# A nanobody interface on a STAS/SEC14 domain-containing protein

The surface covered by this nanobody (VHH) is largely helical, with exposed hydrophobic side chains set among acidic ones. It belongs to a STAS/SEC14 domain-containing protein from Desulfobacterales. All structures and binding outcomes described here are computed, and none has been tested experimentally.

Target sequence: MRTQQMLPKDMLYFINQWCSKEIELFVDQVLLIRAQKKSPGFSYQETDLLQRINEGIPFDLQQKYNKLISKRENSTLTEKEYDDLLSLIDKIEKMDAQRIAYLSQLAKIRKTTLPQIMLDLGIKEPEIL

Starting nanobody: QVQLVESGGGLVQVGGSLRLSCVVSGSTFSTYRVGWYRQAPGKRREMVADIFSSGRPFYAGSVKGRFTISRDNAKKTSYLQMNNVKPEDTGVYYCRLKKDDAYWGQGTQVTVSS

Backbone model:
């Protein structure tokens, strides 16, 4: 038994007969379908997680870290620069922890493990500290 | 008012061990980074170790592997375990509490003798 395919104009004919409340609920669902089609292969949650995971550590923070570490190795750090270095380490560590949390959520969604999702995405844990 | 009191200093033989304590009052303690600094006569004060609020330690290269910093948030106390001490470890050891502002203790003397 083959079902007859309904063209969009036929759907609009039937939808126009609905009450306003029914139409509003249907529009909400159509908007969700459209958004999912613009990101094929991923749910909204997966797309958001992947974006947050890919942000990484800002380049300017990495540059500041490298400069302060070089000064520490050359014994030219001031007390203020030492405090700046430790504040930056703390900030980077918090950013890394949040990235691991996002990876764990993605692993749960994809029904896999944290190590496997990191391998699948080509992510290696940085050795900054 | 925030107050830091170091204790546990004294005379220790080269290769020996000593444990310093820093008891803090008048703060939440748990939100602060806690540091240990030392100063020998005629030298500038230098960092020895820090411990973040998370419990992650950070050490000066000269003490890494020999000293261990820890914290007990329930007791508002930081500890510096000094093992395999050397003559260059001699000095006054200060506890420091750091977040936005910094607070210092009075210091405790450590003297390493042969």
């Amino acid at each position: 038994m083959r079902t007859q395919q309904m063209l969009p104009k036929d759907m609009l004919y039937f939808i126009n007969q609905w009450c306003s409340k029914e139409i509003e609920l249907f529009v909400d669902q159509v908007l969700l379908i459209r958004a999912q089609k613009k990101s094929p292969g991923f749910s909204y949650q997966e797309t958001d997680l992947l974006q947050r995971i890919n942000e990484g550590i800002p380049f300017d923070l990495q540059q500041k870290y490298n400069k302060l570490i070089s000064k520490r190795e050359n014994s030219t750090l001031t007390e203020k620069e030492y405090d700046d270095l430790l504040s930056l380490i703390d900030k980077i560590e918090k950013m890394d922890a949040q990235r691991i949390a996002y990876l764990s959520q993605l692993a749960k969604i994809r029904k896999t493990t944290l190590p496997q999702i990191m391998l699948d995405l080509g992510i290696k844990e940085p050795e900054i500290l | 008012q925030v107050q830091l009191v170091e204790s546990g200093g004294g005379l220790v033989q080269v290769g020996g061990s000593l444990r310093l304590s820093c008891v803090v009052s008048g703060s939440t303690f748990s939100t602060y980074r806690v540091g240990w600094y030392r100063q020998a006569p005629g030298k500038r004060r230098e960092m020895v170790a820090d411990i973040f609020s998370s419990g992650r330690p950070f050490y000066a290269g000269s003490v890494k592997g020999r000293f261990t910093i820890s914290r007990d948030n329930a007791k508002k106390t930081s500890y510096l375990q000094m093992n395999n001490v050397k003559p260059e470890d001699t000095g006054v050891y200060y506890c420091r509490l750091k977040k936005d502002d910094a607070y210092w203790g009075q210091g405790t003397q450590v003297t390493v003798s042969s």

Residues are numbered sequentially along each chain, without an antibody numbering scheme. In the starting model, the binder's F52 and F58 cover the target's L86 and I89, while its Y37, M47 and D50 surround the target's Y82. Binder arginines pair with target acids: R33 and R96 with D83, R45 with E79, and R56 with E93. Each candidate is made from the current lead, initially this design, and compared with it.

## CDR2 along the target helix

The R56P/Y59F mutant should bind the target less avidly than the current lead. In the lead, CDR2 residue R56 forms a salt bridge with target E93, and the backbone of binder Y59 hydrogen-bonds to target R72. Proline removes the charge and constrains the loop, which may be costly, but the mutations are not separated and the candidate cannot be placed reliably on the target.

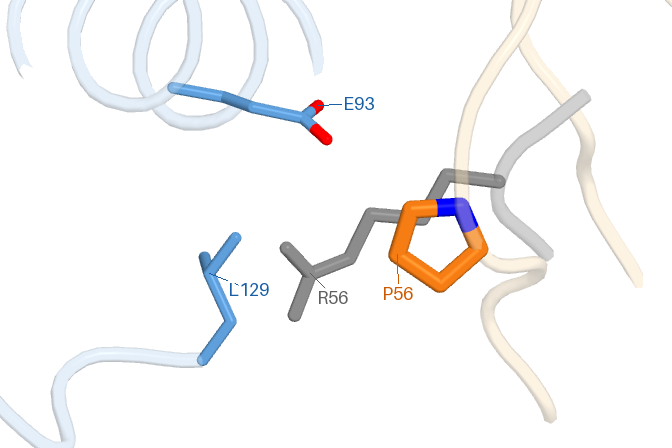
R56P near target E93 and L129, laid onto the earlier design's pose, with the old side chain gray, the new one orange and target residues blue. Throughout, dashed lines are the polar contacts of just the one model drawn; the text follows the consensus of the predictions, so the two can differ.

The modeled complex suggests that R56N loosens binding. Asparagine is neutral and much shorter than arginine, so it cannot reproduce the salt bridge to target E93. No dependable binding geometry emerges, and because the mutation stands alone, it implicates the arginine directly.

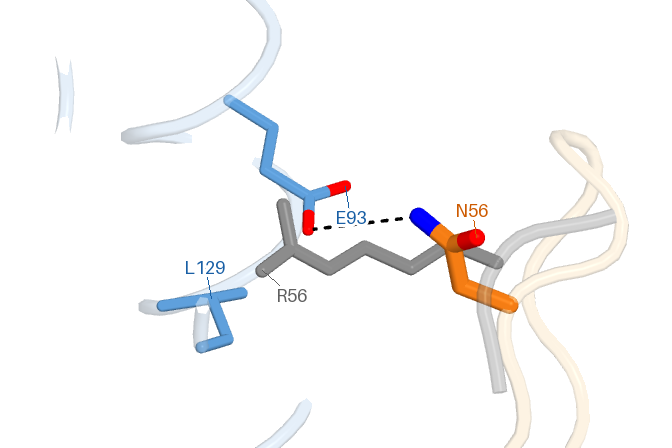
R56N with target E93 and L129.

For D50E, the computed outcome is negative for binding. The binder's D50, in CDR2, hydrogen-bonds to target Y82 and lies against both that ring and target L86. Glutamate keeps the charge but adds a methylene, and the binder's placement becomes uncertain. There may be too little room here for a longer acid.

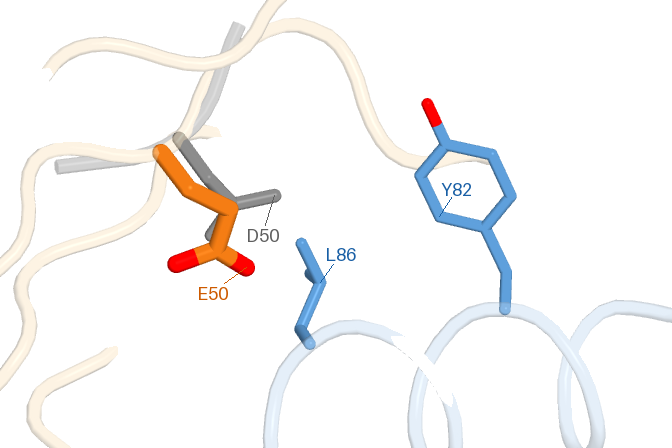
D50E with target Y82 and L86.

With R56Y/F58W, the binder appears in the model to hold the target less tightly. Tyrosine gives up the charge pairing with target E93, while tryptophan enlarges a CDR2 ring that already touches target R72, Y82, L86 and I89. Either could disturb the fit, and without a reliable pose their effects cannot be distinguished.

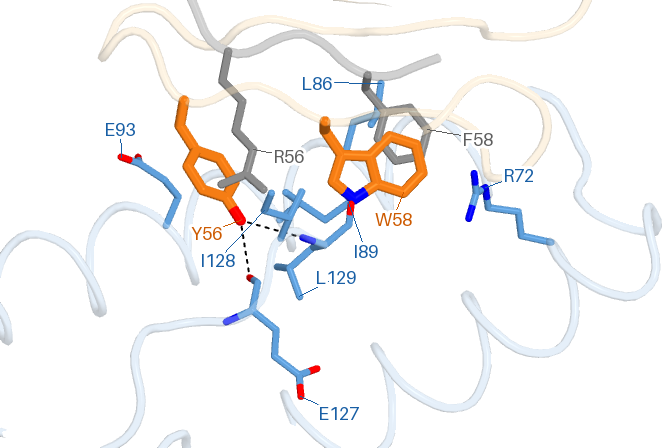
R56Y/F58W with target residues including R72, L86, I89 and E93.

## The target's D83 and E93 and their surroundings

The next candidate, R33H/R96N, is predicted to be a looser binder than the current lead. R33 in CDR1 and R96 in CDR3 both form salt bridges with target D83, and R33 also rests against target L86. The replacements are shorter and largely uncharged, and the model finds no convincing arrangement, plausibly because the acid loses its partners.

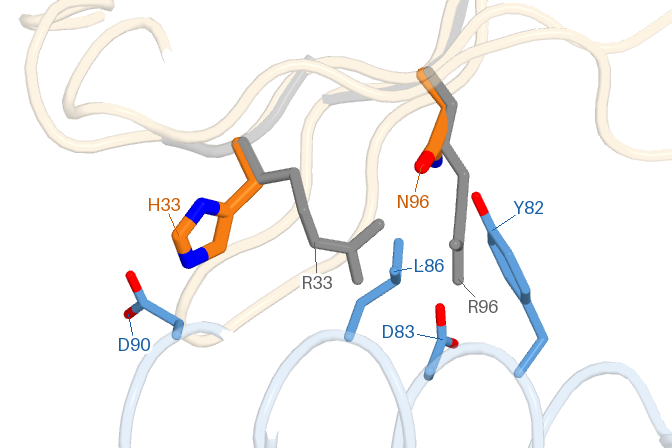
R33H/R96N laid onto the earlier design's pose, with target Y82, D83, L86 and D90.

The D50E/K98S mutant is expected to bind less avidly than the current lead. It again lengthens the acid beside target Y82, and also removes a CDR3 lysine that only grazes target D83. The complex is poorly defined, as with D50E alone, so the serine provides no evident rescue.

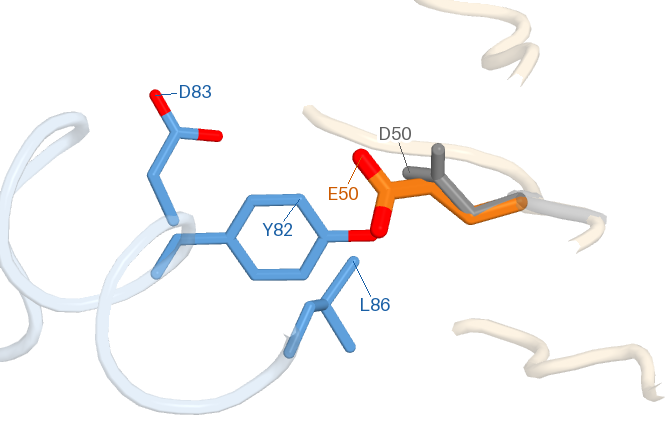
D50E laid onto the earlier design's pose, with target Y82, D83 and L86.

Modeling suggests that R56K weakens binding. Lysine retains the positive charge facing target E93, yet the candidate has no trustworthy pose. Charge alone therefore seems insufficient, and arginine's longer reach and broad, hydrogen-bonding guanidinium group may be what this position needs.

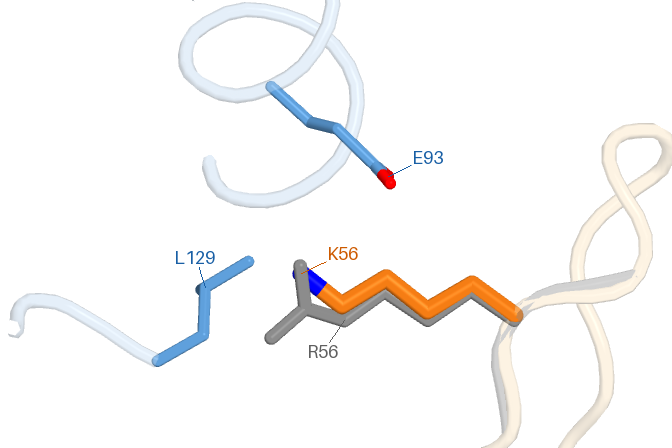
R56K laid onto the earlier design's pose, with target E93 and L129.

R96N on its own is computed to be unfavorable for binding. The short, neutral amide cannot replace the salt bridge to target D83, and the binder is no longer placed with confidence. Binder R33 is still present, which suggests that it cannot satisfy this part of the target unaided. The starting design remains the lead.

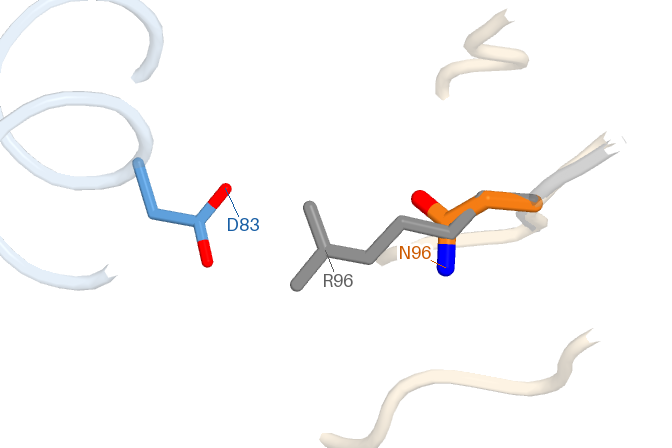
R96N laid onto the earlier design's pose, with target D83.

## The hydrophobic patch and its polar neighbors

With F52V/Y59F, the binder is predicted to bind far more tightly. In CDR2, F52 spans target L86, I89 and D90, whereas the smaller valine touches only D90. At binder position 59, the backbone hydrogen bond to target R72 disappears and phenylalanine makes no persistent contact.

The whole pose shifts. Binder R33 gains hydrogen bonds to target S87 and the backbone of target D83, and binder T31 gains a backbone hydrogen bond to target K94. Meanwhile, the binder's Y37 and D50 lose contact with target Y82. Removing a bulky ring may let CDR1 settle against the helix, although neither mutation is tested alone and the gain belongs to the pair. Both are carried forward in the new lead.

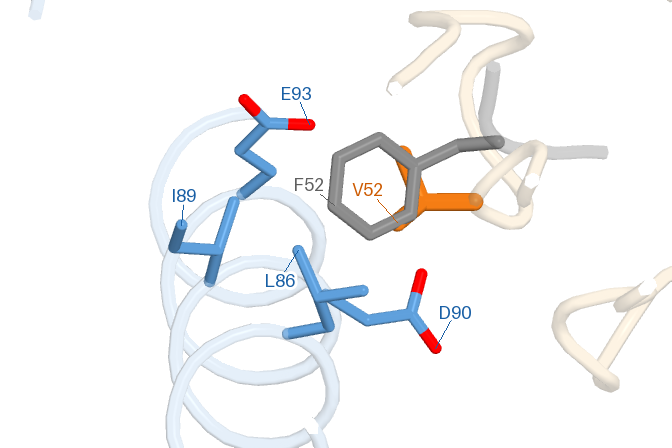
F52V with target L86, I89, D90 and E93.

The K99Y candidate should bind about as tightly as the current lead. Lysine and tyrosine at this CDR3 position both merely brush target K94, so the position probably lies too far out for its chemistry to matter much. Binder R56 picks up a contact with target L129 without evident benefit, and the mutation is not kept.

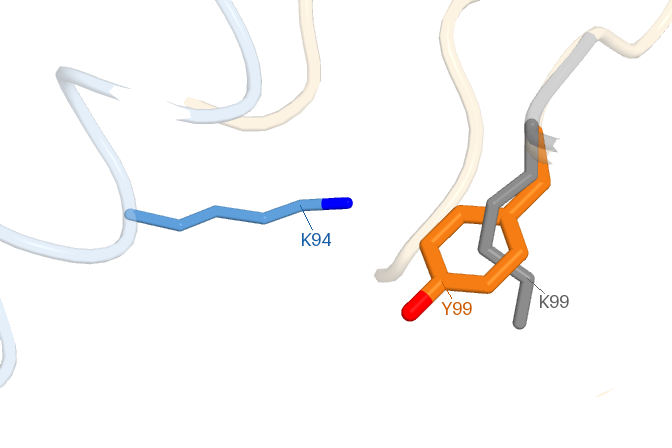
K99Y with target K94.

The R96Q mutant should bind far less avidly than the current lead. Glutamine loses the salt bridge to target D83 and makes no lasting contact of its own. Binder R33 also loses its hydrogen bond to the backbone of target D83 and its packing against target S87 and D90. Binder K98 now pairs with target D83, and binder D50 returns to target Y82, but these do not compensate. Together with R96N, this suggests that a neutral amide cannot stand in for the arginine, which may also help position its CDR1 neighbor.

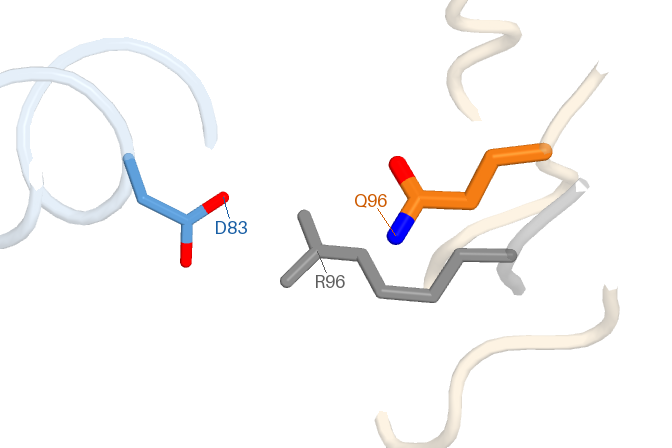
R96Q with target D83.

The model suggests that R33H/K98R greatly loosens binding. In the current lead, binder R33 engages both the side chain and backbone of target D83, hydrogen-bonds to target S87, and lies along target L86 and D90. Histidine is unlikely to span this network. Binder K98 only skims target D83 and S87, and an arginine there does not secure a reliable pose, though its separate effect is unknown.

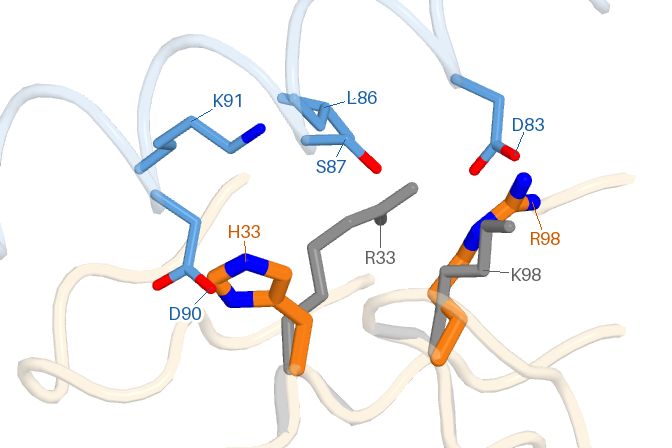
R33H/K98R laid onto the earlier design's pose, with target residues including D83, L86, S87 and D90.

For F58Y, the computed outcome is essentially flat. Both rings rest on target L86 and I89, and the added hydroxyl gains no hydrogen bond. The shared aromatic surface appears to do the work, and the lead keeps phenylalanine.

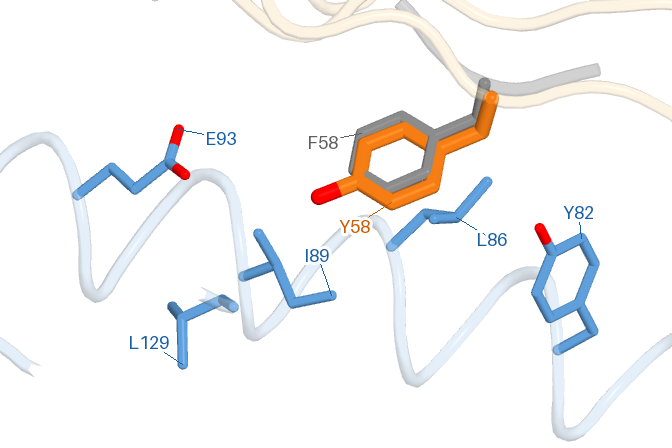
F58Y with target residues including Y82, L86 and I89.

With R33L, predicted binding is far weaker. Leucine could in principle pack against target L86, but it offers neither a charge for target D83 nor a hydrogen bond for target S87. The model cannot settle on a pose. This single mutation supports the inference that the arginine's polar head is central to the interface.

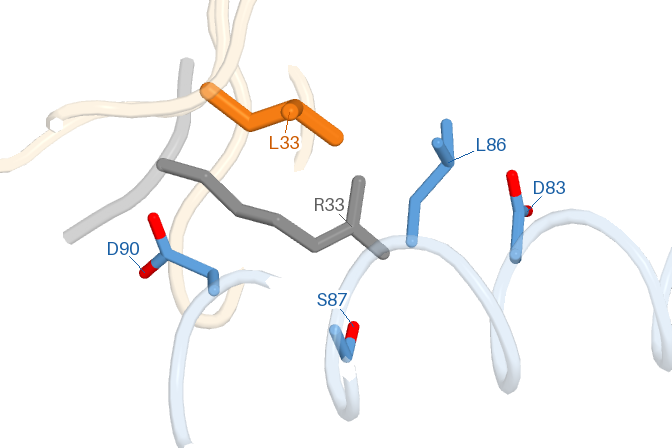
R33L with target D83, L86, S87 and D90.

## CDR2 opposite the target's D90

The V52L candidate is predicted to be a tighter binder than the current lead. Valine touches only target D90, while leucine extends to target I89 as well, although binder F58 loses its own contact with that residue. Leucine plausibly reaches the hydrophobic surface without restoring the bulk of the original phenylalanine. V52L is carried forward in the new lead.

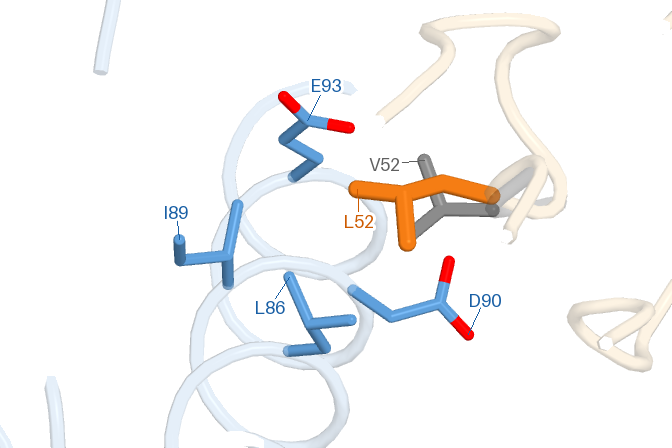
V52L with target L86, I89, D90 and E93.

The S53N mutant is expected to bind far less avidly than the current lead. This CDR2 serine hydrogen-bonds to target D90 through its backbone and side chain. Asparagine preserves both interactions and adds packing against the same acid, but the pose shifts. Binder T31 loses its hydrogen bond to target K94, and binder R33 loses those to target S87 and the backbone of target D83.

New contacts, from binder L52 to target L86 and from binder F58 to target R72 and I89, do not make up the difference. The larger side chain seems to displace CDR1, so a locally reasonable mutation can carry a cost elsewhere.

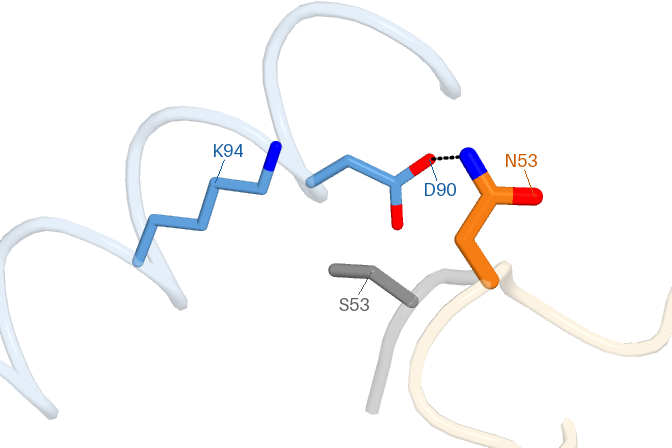
S53N with target D90 and K94.

The modeled complex suggests that L52I/S54L leaves binding about unchanged. Isoleucine keeps the contact with target D90 but gives up target I89, which binder F58 regains. At binder position 54, leucine exchanges serine's hydrogen bond to target E93 for packing against target E93 and K94. The two mutations may each be neutral or may offset one another, and neither is kept.

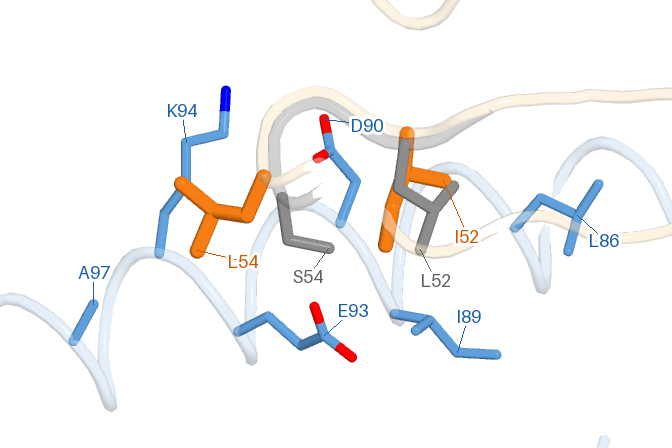
L52I/S54L with target residues including I89, D90, E93 and K94.

## The assembled interface

The best design overall is the V52L candidate, which differs from the start by F52L/Y59F. It is predicted to bind far more tightly than the starting nanobody, with moderate confidence in the modeled interface.

Final nanobody: QVQLVESGGGLVQVGGSLRLSCVVSGSTFSTYRVGWYRQAPGKRREMVADILSSGRPFFAGSVKGRFTISRDNAKKTSYLQMNNVKPEDTGVYYCRLKKDDAYWGQGTQVTVSS

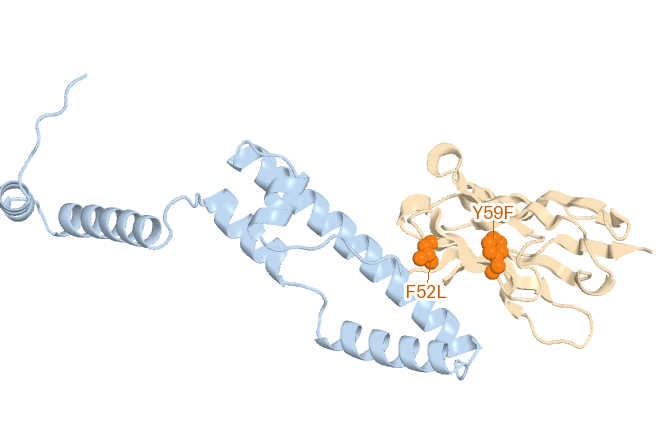
The final complex, with the target pale blue, the binder pale orange and the side chains that differ from the start as orange spheres.

## What this target wants from a binder

The predictions favor arginines facing the target's acids. Binder R33 and R96 converge on target D83, with R33 also bonding to target S87. Binder R56 pairs with target E93 and hydrogen-bonds to the backbone of target L129. Every candidate that replaces one of these arginines is predicted to bind more weakly, even with lysine at position 56.

Between these anchors, the models favor a medium-sized aliphatic residue at binder position 52, with leucine preferred to valine against target I89 and D90. Phenylalanine and tyrosine serve equally at binder position 58, over target L86. A small serine at binder position 53 bonds to target D90 while apparently leaving binder T31 able to reach target K94. Binder positions 54 and 99 seem more permissive, and the contribution of F59 remains unresolved.

The predictions argue against enlarging binder S53 to asparagine or binder D50 to glutamate, even though the retained aspartate sits close to the like charge of target D83. They also give no support to sacrificing CDR1 hydrogen bonds for extra packing elsewhere.